# An antibody Fv at the surface of thioredoxin

Thioredoxin is a small redox protein that reduces disulfides through a pair of active-site cysteines.

Target sequence: MVKIINNNEFINEVENKDGLVVVDFFATWCGPCKMLSPIYEALGNEMVEKANFLKVDIDQSIELAQKFEVSTVPTMLIFKDGKPVDRLIGFMPKENLKNKIESYM

Starting antibody Fv: VH: EVQLVQSGAEVKKPGSSVKVSCKASGGSFIFALYSWVRQAPGQGLEWMGVIFPLIDITNYAQKFQGRVTITADESTSTAYMELSSLRSEDTAVYYCAREDLEDDDFDYWGQGTLVTVSS VL: NFMLTQPHSVSESPGKTVTISCTRSSGEYGDYSEQWYQQRPGSAPTTVIYEYKPRPSGVPDRFSGSIDSSSNSASLTISGLKTEDEADYYCQSEEISTFYGVFGGGTKLTVL

The site spans the loop bearing thioredoxin's T28 and W29, the following helix with K34, M35 and P38, and neighboring I4 and F26. Antibody residues are labeled heavy-chain or light-chain and numbered sequentially along each chain; all others belong to thioredoxin.

All structures and binding outcomes here are computer predictions, not measurements. Each variant is made from, and compared with, the baseline, the best design so far.

## 1. Light-chain S33→I and E94→D

This variant comes out far behind in the prediction. In the baseline, light-chain S33 rests against T28, and light-chain E94 forms a salt bridge with K34. Isoleucine adds bulk and aspartate shortens the acid's reach. Either could be costly, but the variant has no reliable pose to inspect.

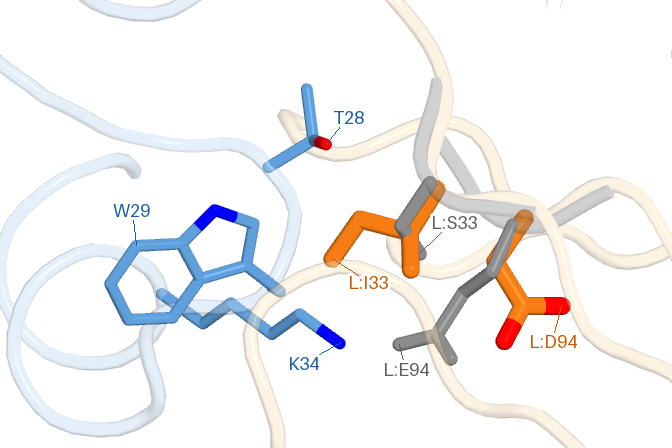
Light-chain S33→I and E94→D are laid onto the baseline pose near T28, W29 and K34, with old side chains gray, new ones orange and target residues blue. Only one of the repeated predictions is pictured each time, with dashes for its possible hydrogen bonds; the text follows the consensus of the predictions, so the two can differ.

## 2. Heavy-chain F52→Y and light-chain Y52→W

The modelled interaction gets much weaker. Heavy-chain F52 originally touches M35, while light-chain Y52 lies against W29 and D59. Both changes enlarge an aromatic side chain, so crowding is plausible, although the resulting complex is too uncertain to confirm it.

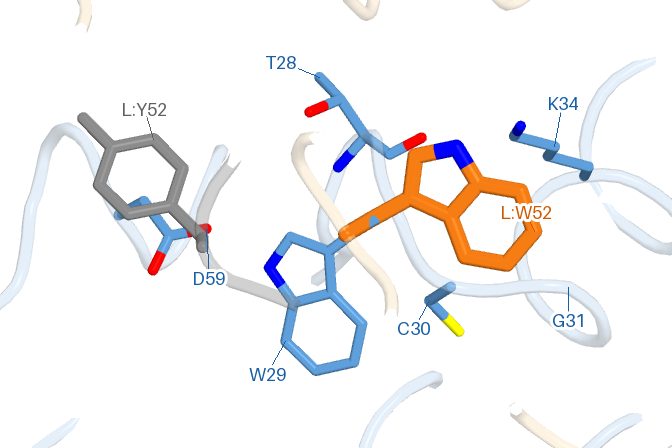
Light-chain Y52→W is laid onto the baseline pose near W29 and D59.

## 3. Light-chain D31→M and F99→E

Together these changes are predicted to be strongly deleterious, and no dependable pose emerges. In the baseline, light-chain D31 meets I4, and light-chain F99 covers K34 and P38. Glutamate may be a poor substitute for a ring lying against proline, but its effect is not isolated.

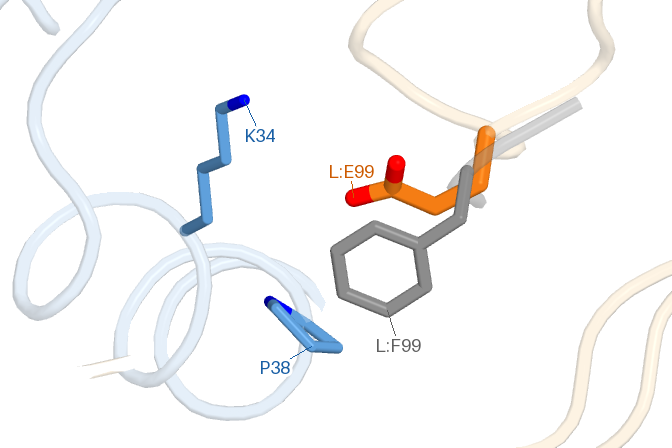
Light-chain F99→E is superimposed on the baseline pose beside K34 and P38.

## 4. Light-chain D31→I and K53→W

The prediction puts this pair far behind. Light-chain D31 and K53 originally contact I4 and W29, respectively. Hydrophobic replacements might seem suited to those partners, yet the antibody cannot be placed with confidence. Tryptophan may be too bulky beside W29.

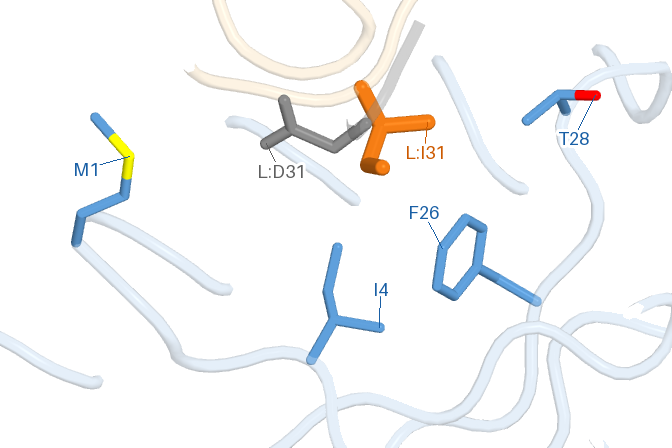
Light-chain D31→I appears with M1, I4, F26 and T28.

## 5. Light-chain Y52→G

The modelled interaction gets stronger, and this variant becomes the baseline. The tyrosine in CDR-L2 lay against W29 and D59, whereas glycine only grazes W29. Meanwhile, light-chain Y50, a framework residue, gains contact with W29 and a hydrogen bond to K34. Removing one ring apparently lets another take up a more useful position.

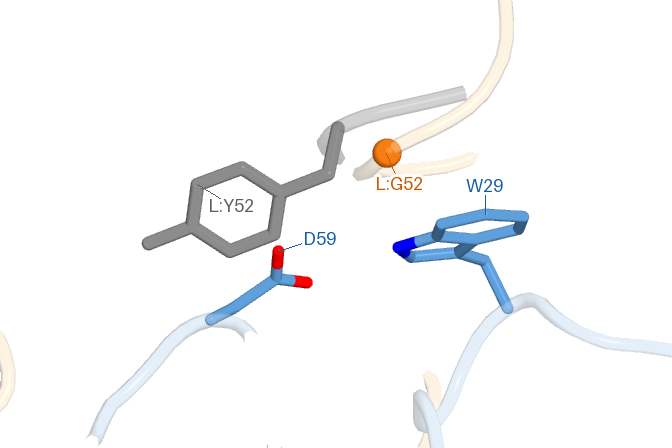
Light-chain Y52→G is shown beside W29 and D59.

## 6. Heavy-chain E99→D and light-chain S97→G

This combination falls far behind in the prediction, with no trustworthy pose. In the baseline, heavy-chain E99 forms a second salt bridge with K34, and light-chain S97 touches E41. The shorter acid may pair less well, or glycine may loosen CDR-L3.

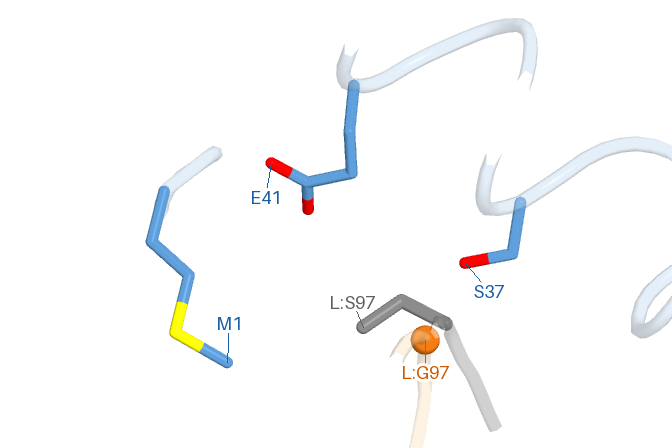
Light-chain S97→G appears with M1, S37 and E41.

## 7. Heavy-chain F52→V and light-chain Y29→T

The pair is predicted to be roughly neutral, so the baseline stands. Valine loses the phenylalanine's contact with M35, and threonine only brushes T28 and Q60, where tyrosine lay against Q60. Heavy-chain I55 also leaves P38, and light-chain I96 leaves F26. A new hydrogen bond from heavy-chain D103 to the G31 backbone may offset these losses.

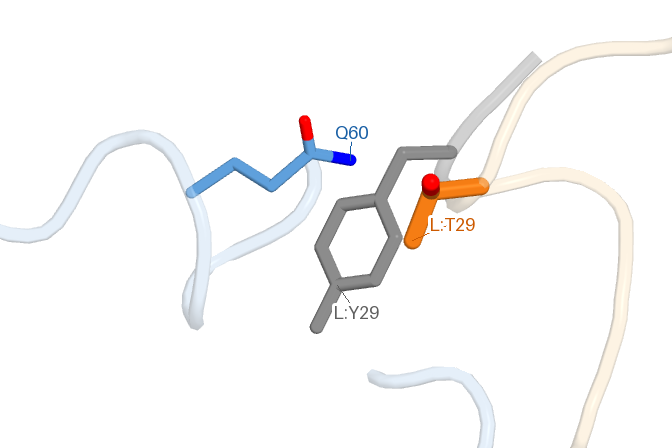
Light-chain Y29→T is shown beside Q60.

## 8. Heavy-chain F31→V and light-chain Q35→E

The modelled interaction stays about level, and neither change is kept. Valine preserves the CDR-H1 contact with M35, suggesting that a ring is unnecessary there. Light-chain position 35 makes no stable target contact in either form. Light-chain D31 and E95 gain contact with M1, and light-chain S97 with S37, without net benefit.

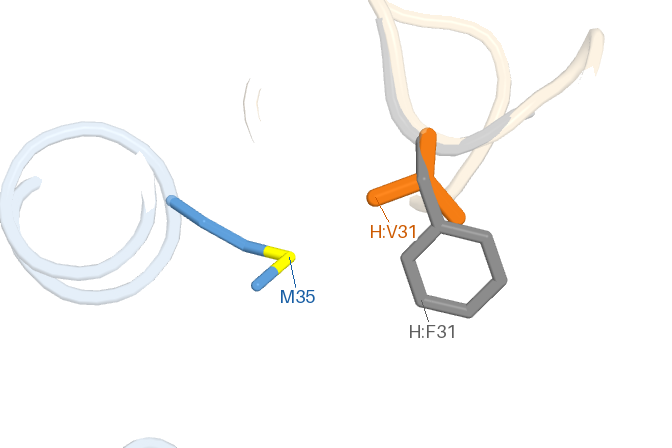
Heavy-chain F31→V is shown beside M35.

## 9. Light-chain G52→F

This change is predicted to be deleterious. Phenylalanine restores the contacts with W29 and D59, and light-chain K53 gains a hydrogen bond to the W29 backbone. These gains do not explain the decline. Since glycine outranks both tyrosine and phenylalanine, a ring here probably compromises the surrounding fit.

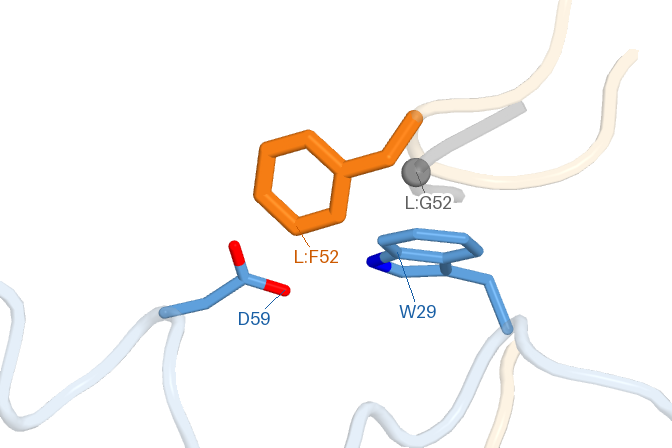
Light-chain G52→F appears with W29 and D59.

## 10. Heavy-chain L54→D and light-chain S97→A

Predicted binding weakens sharply, and the pose becomes uncertain. In the baseline, heavy-chain L54 skims M35 and F91, while light-chain S97 meets E41. Placing a charge beside nonpolar residues could be costly, as could removing the serine hydroxyl.

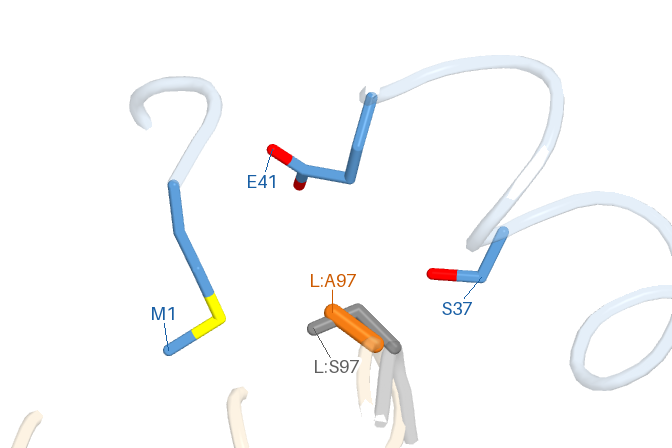
Light-chain S97→A is shown with M1, S37 and E41.

## 11. Light-chain I96→S and F99→R

The variant lands far behind in the prediction and lacks a credible pose. Light-chain I96 normally fits against F26, T28 and K34, and light-chain F99 against K34 and P38. The changes remove much of this nonpolar CDR-L3 surface, and arginine may also repel K34.

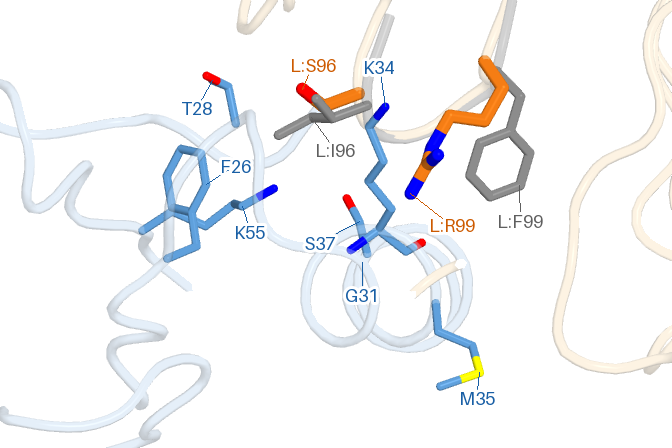
Light-chain I96→S and F99→R are laid onto the baseline pose near F26, T28, K34 and M35.

## 12. Light-chain Y29→W and S33→T

Here the modelled interaction gets much weaker. Tryptophan gives up the tyrosine's contact with Q60, and light-chain K53 loses W29. Threonine retains the serine's hydrogen bond to K34 and forms one to the backbone of T28, a residue that serine simply touched. The losses may outweigh that bond, though neither change can be blamed alone.

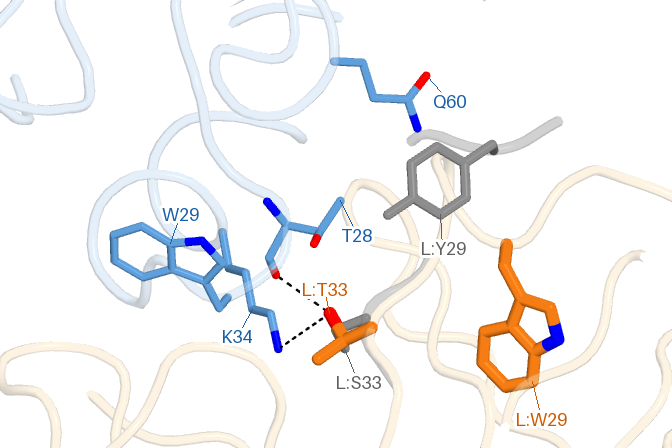
Light-chain Y29→W and S33→T appear with T28, W29, K34 and Q60.

## 13. Heavy-chain E99→Q and light-chain E94→Q

These changes are predicted to be severely deleterious, leaving no reliable pose. Both glutamates form salt bridges with K34 in the baseline. Glutamine keeps nearly the same size but lacks the charge, which suggests that charge pairing around this lysine matters. The contribution of each bridge remains unresolved.

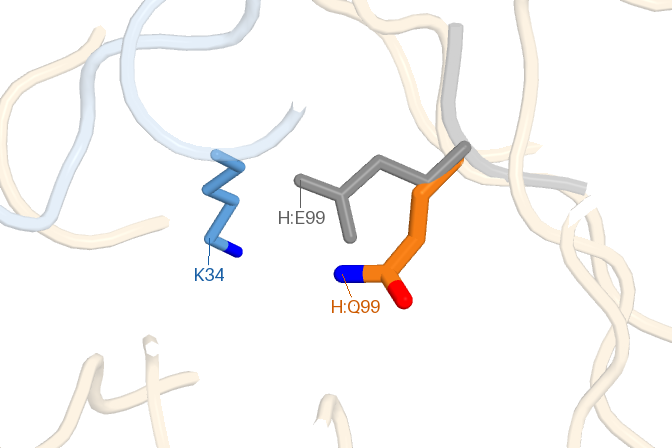
Heavy-chain E99→Q is superimposed on the baseline pose beside K34.

## 14. Heavy-chain F31→K and I55→L

This variant comes out ahead in the prediction, and both changes enter the baseline. Lysine keeps the contact with M35, presumably through its hydrocarbon stem. Leucine in CDR-H2 holds P38, as isoleucine did, and also reaches I39, while light-chain S33 loses contact with T28. Broader nonpolar coverage of the helix may explain the gain, but neither change is tested alone.

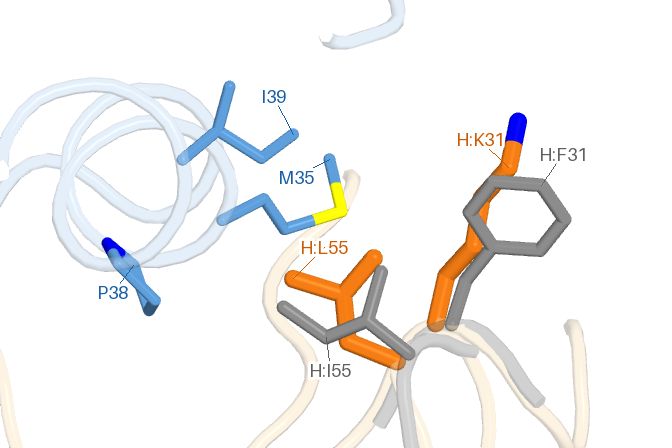
Heavy-chain F31→K and I55→L are shown with M35, P38 and I39.

## 15. Light-chain D31→M and Y32→H

The pair is predicted to be beneficial and is carried forward. Aspartate only skirted I4 and T28, whereas methionine settles against I4 and F26. Histidine, like the tyrosine before it, scarcely reaches T28. A flexible nonpolar side chain plausibly suits this hydrophobic patch, although histidine may contribute. The same methionine appears in variant 3, so that decline probably reflects light-chain F99→E or the different baseline.

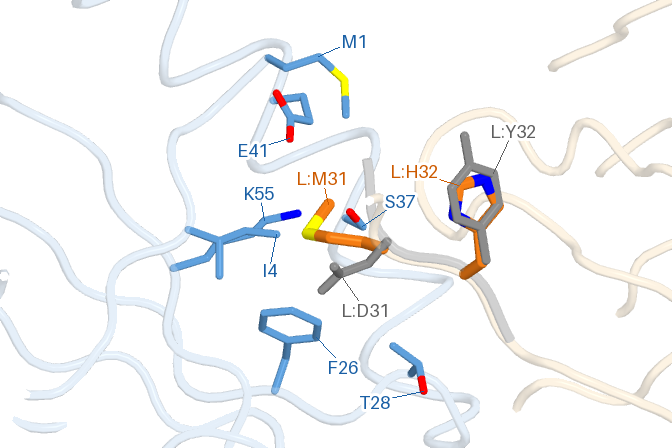
Light-chain D31→M and Y32→H appear near I4, F26 and T28.

## 16. Heavy-chain E99→D and light-chain I96→Q

The modelled interaction gets weaker, and the baseline is retained. Aspartate still forms the salt bridge with K34. Glutamine touches T28 and hydrogen-bonds to its backbone but loses the isoleucine's contacts with F26 and K34; light-chain M31 also loses F26. Uncovering that ring is a likely cost, though the shorter acid may share responsibility.

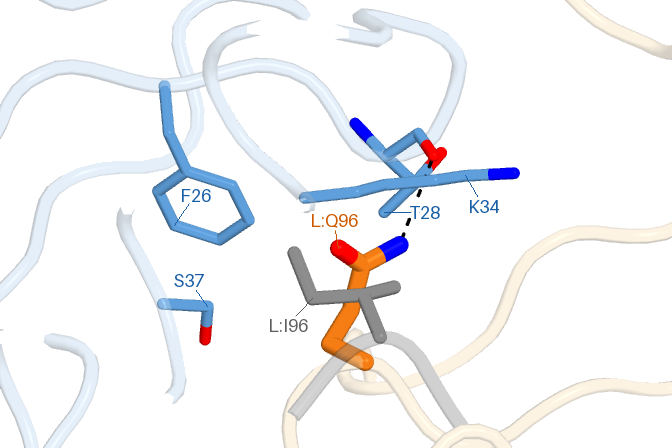
Light-chain I96→Q is shown with F26, T28, K34 and S37.

## What thioredoxin asks of a binder

Variant 15 is the best overall, far ahead of the start in the prediction. It carries heavy-chain F31→K and I55→L with light-chain D31→M, Y32→H and Y52→G.

Final sequence: VH: EVQLVQSGAEVKKPGSSVKVSCKASGGSFIKALYSWVRQAPGQGLEWMGVIFPLLDITNYAQKFQGRVTITADESTSTAYMELSSLRSEDTAVYYCAREDLEDDDFDYWGQGTLVTVSS VL: NFMLTQPHSVSESPGKTVTISCTRSSGEYGMHSEQWYQQRPGSAPTTVIYEGKPRPSGVPDRFSGSIDSSSNSASLTISGLKTEDEADYYCQSEEISTFYGVFGGGTKLTVL

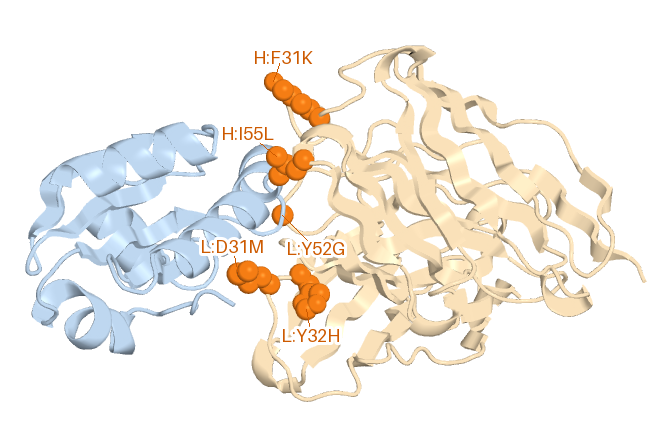
The final complex shows thioredoxin in pale blue and the antibody in pale orange, with side chains that differ from the start as orange spheres.

The predictions favor surrounding K34 with acids, heavy-chain E99 and light-chain E94, supported by hydrogen bonds from light-chain S33 and Y50. Around this center they favor nonpolar coverage: heavy-chain F52 and L101 on M35, heavy-chain L55 on P38 and I39, heavy-chain I57 and light-chain F99 on P38, and light-chain M31 and I96 on the patch around F26. Heavy-chain position 31 appears more permissive, reaching M35 as phenylalanine, valine or lysine.

Beside W29, the predictions prefer glycine at light-chain position 52, leaving the contact to light-chain Y50 and K53; an aromatic ring at that position is best avoided. On the less certain evidence of paired changes, they also disfavor neutralizing or shortening the two acids, placing polar or charged residues at light-chain positions 96 and 99, and trimming light-chain S97, which hydrogen-bonds to S37 in the final model.